The target is acylphosphatase from Negativicutes.

Target sequence: MADLVRYFGTATGRVQGVGFRMFVQQNALELGITGWVKNMDDGTVTMEVQGTQEAIDRLEEVIRQGNYFIKVQSFGLEVRDVIAMERRFDIRY

Starting binder sequence: DLEELRRMFEEMMRRYEGNREDLLDAFGAFADVVEREAARRGREREYYRFFDELQEELKRRLR

Co-folded model of the target and the binder:
Amino acid sequence: MADLVRYFGTATGRVQGVGFRMFVQQNALELGITGWVKNMDDGTVTMEVQGTQEAIDRLEEVIRQGNYFIKVQSFGLEVRDVIAMERRFDIRY
Amino acid sequence: DLEELRRMFEEMMRRYEGNREDLLDAFGAFADVVEREAARRGREREYYRFFDELQEELKRRLR
Repeated sequence: MADLVRYFGTATGRVQGVGFRMFVQQNALELGITGWVKNMDDGTVTMEVQGTQEAIDRLEEVIRQGNYFIKVQSFGLEVRDVIAMERRFDIRY
Repeated sequence: DLEELRRMFEEMMRRYEGNREDLLDAFGAFADVVEREAARRGREREYYRFFDELQEELKRRLR
């Protein structure tokens, strides 16, 4: 059986005002990851991501790669308890 | 609506022609508008596809 894991993530760099939250949501949904992503007042973006370790590793790789507009300077993950019955990945405000 | 967002994009492209840094900053603000409008209308899939197309267009114009 595939085990679910959950992490709290923080991204720094050019990550606000560049479509980053949309980027994270699209990739998370494609990878079957649930959770949320939010812009913070200090200019960082935080998230919680839940899925298989393999899916989360892939999401982290995609986030660090960014794109022409998105430039991630740092990205850190901290383990969190799994949440039962989470089915969505939402942009929070 | 998408037609209005397209007009905003075209105006942005004209206004900041020749100023790459200002154009990229303006595009960032535009991205926030698209995201909020998509959420407000509940049409995220359609609006995100629209945004992806504009990103590719901008990338081509910036070479």

All structures and effects described here came from computational prediction, and none was confirmed by experiment.

## Ala39 to Met

The first candidate changed Ala39, in the binder's second helix, to Met. The starting design, serving as the reference, had no reliable placement on the target and so no contacts to assign. The substitution was predicted to leave affinity about the same. The placement stayed uncertain, and Met was not kept.

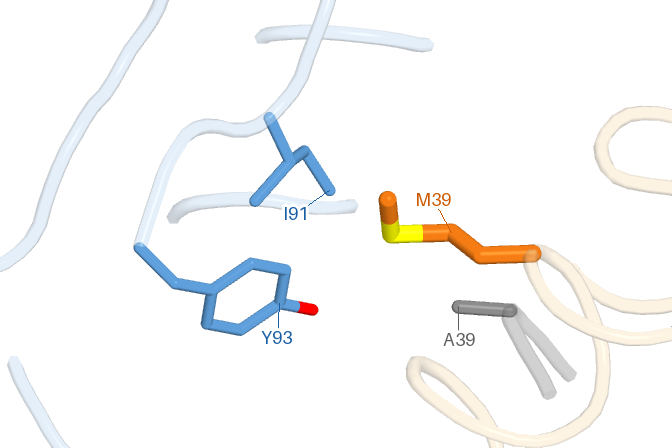
Ala39 to Met near the target's Ile91 and Tyr93, with the old side chain gray, the new one orange and target residues blue. Only one of the repeated predictions is pictured each time, with dashes for its possible hydrogen bonds; only those that persist from model to model count as bonds in the text.

## Ala39 to Gln

The next candidate changed the same Ala39 to Gln. Predicted affinity went up, and this became the reference. The binder now had a defined pose, with Gln39 hydrogen bonding to the target's Gln25 and packing against Ile91. Gln and Met are similar in length, so the polar amide probably made the difference.

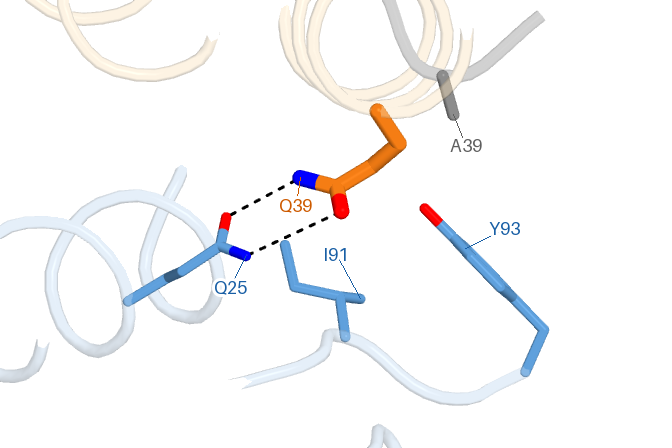
Ala39 to Gln, with the target's Gln25, Ile91 and Tyr93.

## Gly28 to Glu, Glu35 to Asp

In the second helix, Gly28 grazed the target's Gly17. Glu35 lay against the target's Arg21, Met22 and Ile91, forming a salt bridge with Arg21 and a hydrogen bond with Tyr93. Changing Gly28 to Glu and Glu35 to Asp gave far weaker predicted binding, with no dependable pose. Asp keeps the charge but may have been too short, or Glu28 may have crowded the target's loop.

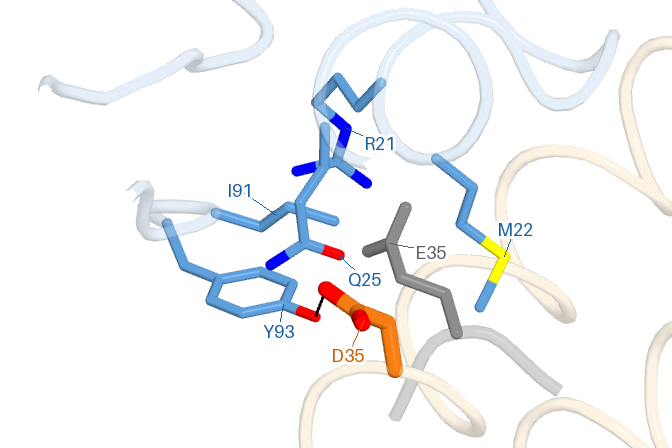
Glu35 to Asp, with the target's Arg21, Met22, Gln25, Ile91 and Tyr93.

## Leu58 to Glu

Leu58, in the binder's third helix, rested against the target's Phe69. Modelling Leu58 to Glu suggested much poorer binding. The binder no longer settled in one place, plausibly because a carboxylate is costly to bury against an aromatic ring.

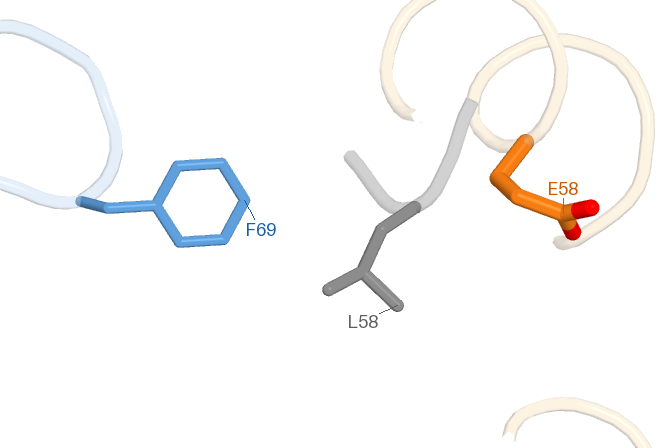
Leu58 to Glu beside the target's Phe69, with the variant laid onto the reference's pose.

## Gln39 to Ser, Phe51 to Tyr

Gln39 touched the target's Gln25 and Ile91, while Phe51, in the third helix, packed against Met22. Given Gln39 to Ser and Phe51 to Tyr, the binder was expected to bind less well. Its pose became uncertain. Ser may have fallen short of Gln's partners, or Tyr's hydroxyl may have suited the nonpolar contact poorly.

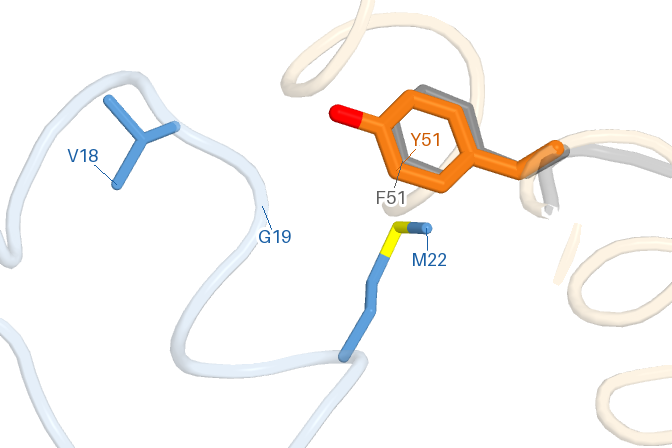
Phe51 to Tyr, with the target's Val18, Gly19 and Met22.

## Phe51 to Met

This candidate changed only Phe51, the neighbor of the target's Met22. Introduced into the reference, Phe51 to Met was a setback for predicted binding and left no reliable pose. Both side chains are hydrophobic, so the site seemed to need the shape of the flat, rigid ring as well.

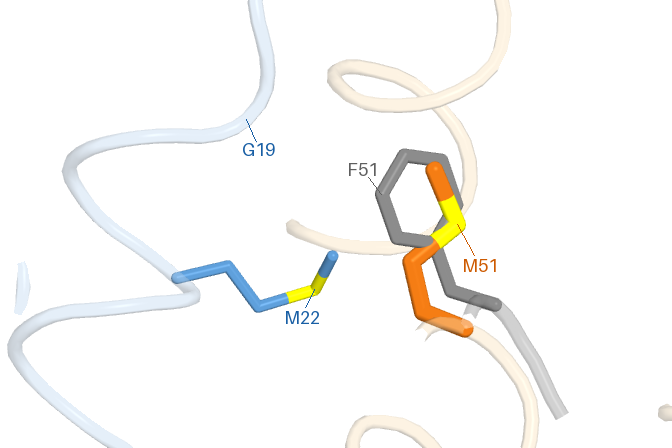
Phe51 to Met, with the target's Gly19 and Met22.

## Gln39 to Arg, Lys59 to Ser

Gln39 still met the target's Gln25 and Ile91, and Lys59, in the third helix, leaned on Tyr68. Gln39 to Arg with Lys59 to Ser was predicted to roughly preserve affinity, so the reference stood. Arg39 packed against Tyr93, and Ser59 against Tyr68 and Phe69. Meanwhile, the binder's Val34 stopped packing against Met22, as did its Glu35 against Arg21. Gains and losses may have balanced.

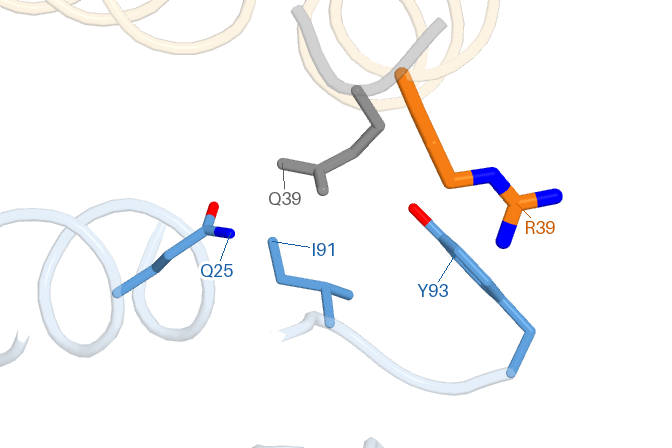
Gln39 to Arg, with the target's Gln25, Ile91 and Tyr93.

## Asp52 to Val

Asp52, in the third helix, hydrogen bonded to the target's Gln26. Predicted affinity for the Asp52 to Val variant rose sharply, making it the new reference.

Val52 had no lasting target contact, but other binder residues shifted. Gln39 moved its hydrogen bond from the target's Gln25 to Tyr93, Tyr48 left Gln25 and gained packing against Phe23, and Phe51 reached Gly19. Removing the Asp may have let the helices settle more favorably, even at the cost of a hydrogen bond.

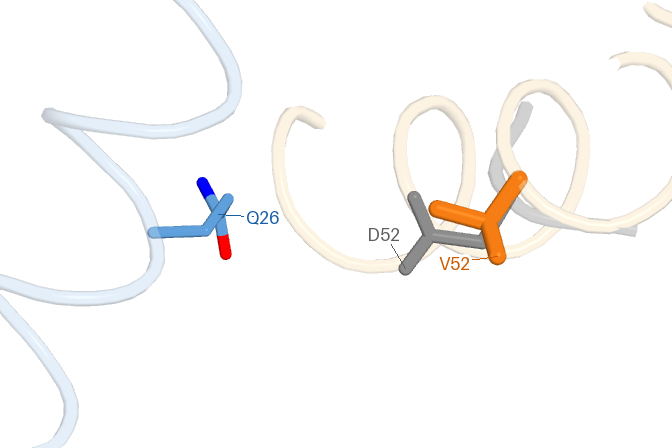
Asp52 to Val, with the target's Gln26.

## Arg45 to Gln, Tyr48 to Asp

In the third helix, Arg45 only brushed the target's Gln26, whereas Tyr48 covered Met22, Phe23 and Gln26. With Arg45 to Gln and Tyr48 to Asp, the binder was predicted to bind far worse, and its pose dissolved. Replacing a broad ring with a small acid on this largely nonpolar patch was the likelier cause, though neither substitution was tried alone.

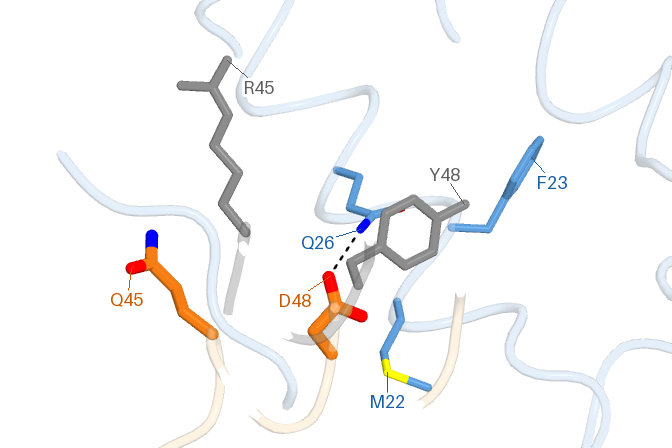
Tyr48 to Asp and Arg45 to Gln, with the target's Met22, Phe23 and Gln26.

## Leu58 to Arg

Leu58 still packed against the target's Phe69. Modelling Leu58 to Arg pointed to much weaker binding, with no settled pose. Since Glu had done likewise, the position appeared to reject charge of either sign.

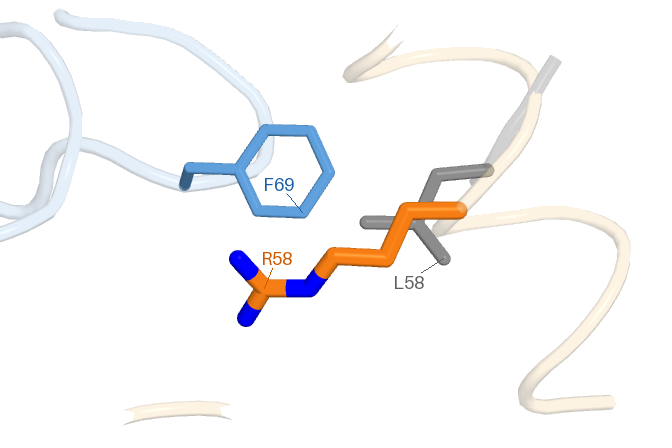
Leu58 to Arg, with the target's Phe69.

## Glu35 to Tyr, Gln55 to Asp

Glu35 sat among the target's Arg21, Met22, Ile91 and Tyr93, keeping its salt bridge and hydrogen bond. Gln55, in the third helix, packed against Phe69. Given Glu35 to Tyr and Gln55 to Asp, the binder was expected to bind much worse, and it could not be placed reliably. Tyr cannot form the salt bridge, and Asp would bring charge near Phe69; either could have been responsible.

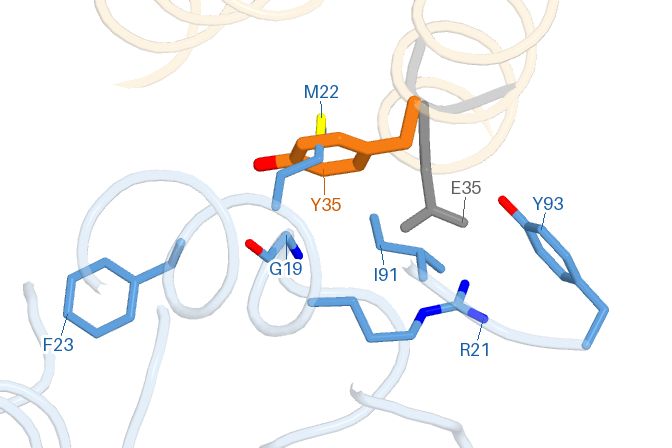
Glu35 to Tyr, laid onto the reference's pose, with the target's Gly19, Arg21, Met22, Phe23, Ile91 and Tyr93.

## Asp32 to Trp, Lys59 to Arg

Asp32, in the second helix, formed a salt bridge with the target's Arg21, and Lys59 lay against Tyr68. Together, Asp32 to Trp and Lys59 to Arg were a major setback for predicted binding. Trp32 only skimmed Arg21 and Tyr93. Arg59 packed against Tyr68 and Phe69, and the binder's Gln39 added packing against Tyr93. The lost salt bridge was the more plausible cause, although it was not isolated.

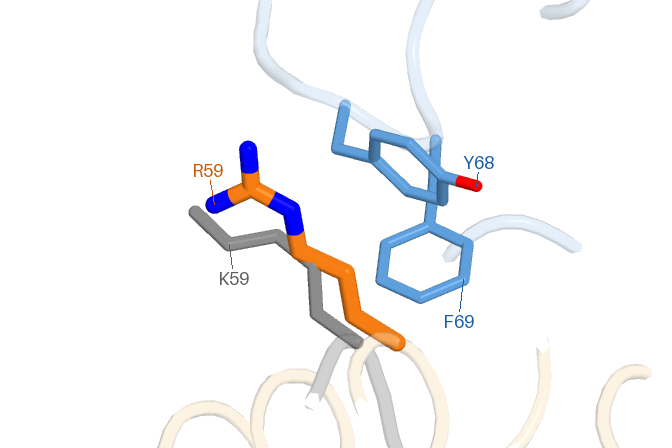
Lys59 to Arg, with the target's Tyr68 and Phe69.

## Met8 to Gln, Arg63 to Gln

Neither Met8, in the binder's first helix, nor Arg63, at its tail, touched the target consistently. Met8 to Gln with Arg63 to Gln was predicted to enhance affinity, and both were carried into the new reference. Gln8 stayed clear of the target, and Gln63 just grazed its Tyr68. So faint a contact did not explain the gain, and neither substitution could be credited alone.

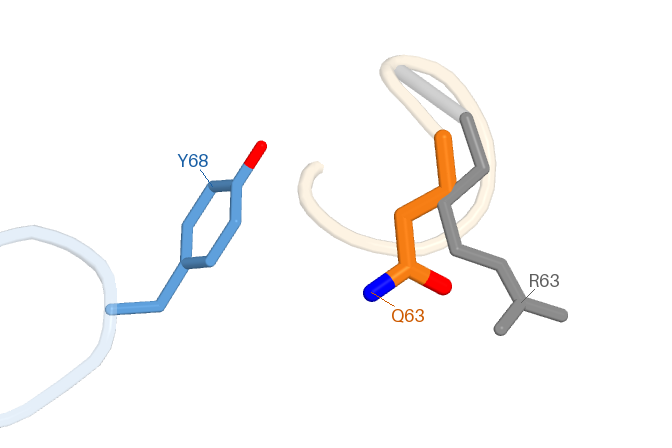
Arg63 to Gln, with the target's Tyr68.

## Met13 to Val, Leu58 to Phe

Met13, in the first helix, had no stable target contact, while Leu58 met the target's Phe69. Predicted affinity went down with Met13 to Val and Leu58 to Phe. Val13 remained off the interface and Phe58 still packed against Phe69, so the contacts gave no explanation. The ring may have been too bulky, or Val, which favors helices less than Met, may have unsettled the fold.

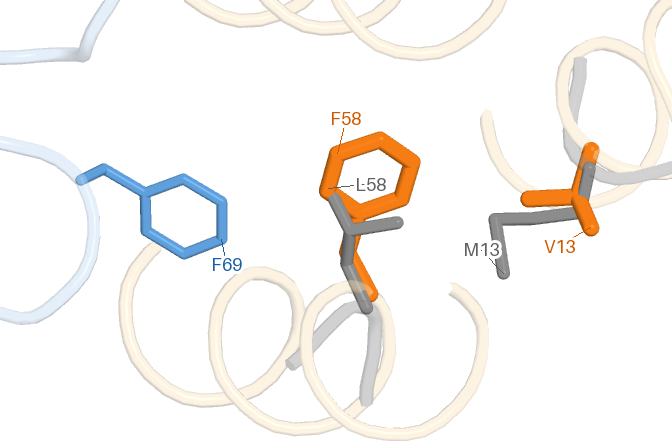
Leu58 to Phe and Met13 to Val, with the target's Phe69.

## Gly28 to Asn

Gly28 made only glancing contact with the target's Gly17. The Gly28 to Asn variant was predicted to bind worse. Asn28 packed against Gly17, and the binder's Gln55 gained a hydrogen bond to the backbone of the target's Val18. However, Gln39 gave up its hydrogen bond to Tyr93 and returned to Gln25 and Ile91. The added side chain may have nudged the binder out of its better position.

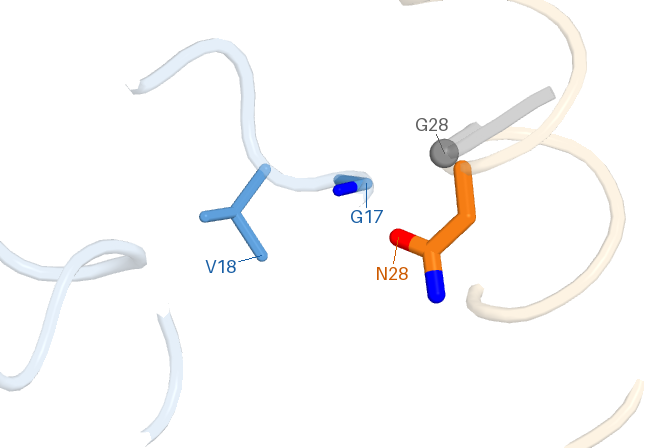
Gly28 to Asn, with the target's Gly17 and Val18.

## Asp25 to Arg

The binder's Asp25, in the second helix, had no regular target partner. Modelling Asp25 to Arg suggested essentially unchanged binding, and the reference was retained. Arg25 found no partner either, which probably made the charge reversal harmless.

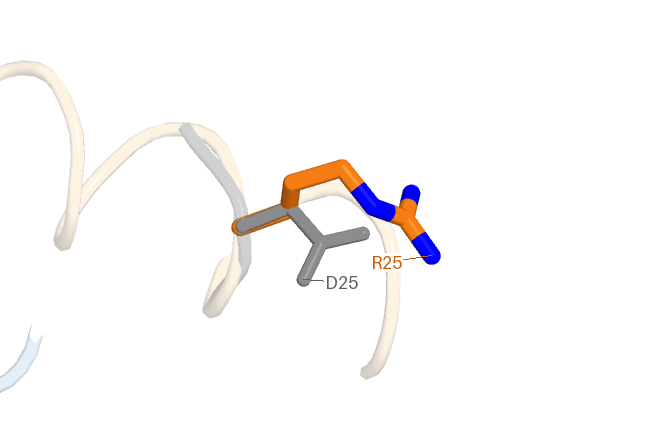
Asp25 to Arg, with no target residue close enough to draw.

## Glu53 to Arg

Glu53, in the third helix, also lacked a steady target contact. Given Glu53 to Arg, the binder was expected to bind about the same, and the substitution was not kept. Arg53 stayed off the interface, where charge seemed to matter little.

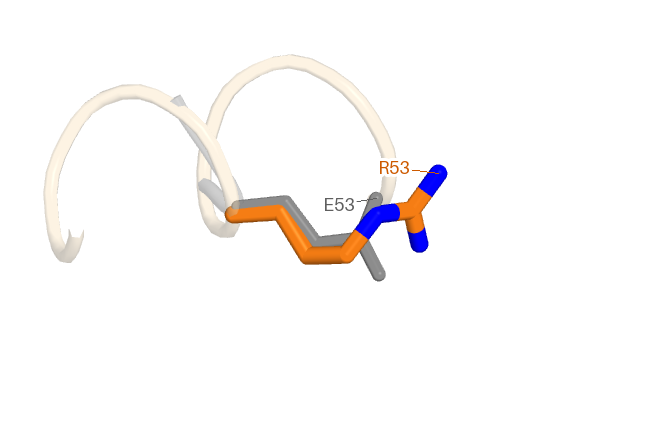
Glu53 to Arg, with no target residue near enough to show.

## What the predictions favored

The best design carried Met8 to Gln, Ala39 to Gln, Asp52 to Val and Arg63 to Gln. It had a confidently modelled interface and far better predicted binding than the start.

Final binder sequence: DLEELRRQFEEMMRRYEGNREDLLDAFGAFADVVEREAQRRGREREYYRFFVELQEELKRRLQ

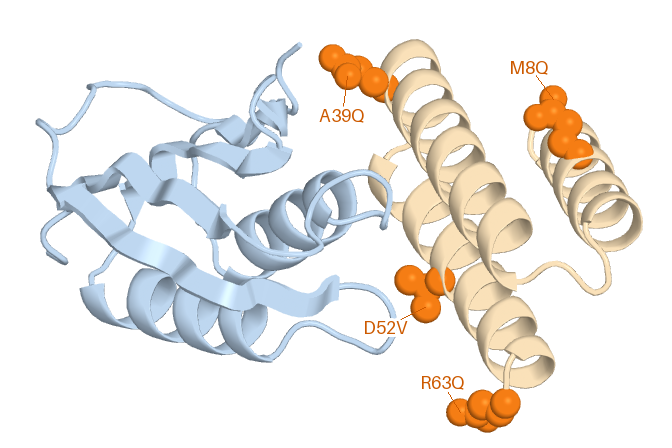
The final complex, with the target pale blue, the binder pale orange and side chains that differ from the start as orange spheres.

On the binder's second helix, the predictions favored acidic Asp32 and Glu35 facing the target's Arg21. Glu35 and Gln39 hydrogen bonded to the target's Tyr93, and Arg36 packed against it. A long polar side chain suited position 39, while position 28 did best as Gly.

The target's Met22 and its neighbors called for nonpolar cover from the binder's Val34 and aromatic Tyr48 and Phe51. At position 52, Val was strongly preferred to Asp. The target's Phe69 was enclosed by the binder's Leu24, Gln55, Leu58 and Lys59, and the adjacent Tyr68 packed against Lys59 and hydrogen bonded to the binder's Arg20.

The clearest things to avoid were charge at binder position 58, Met in place of Phe51 and Asn at position 28. Paired substitutions also argued, less directly, against replacing Asp32, Glu35 or Tyr48. Added contacts did not reliably improve predicted binding, and the favored designs were those that kept acids beside the target's Arg21 and well-fitted nonpolar side chains against its Met22 and Phe69.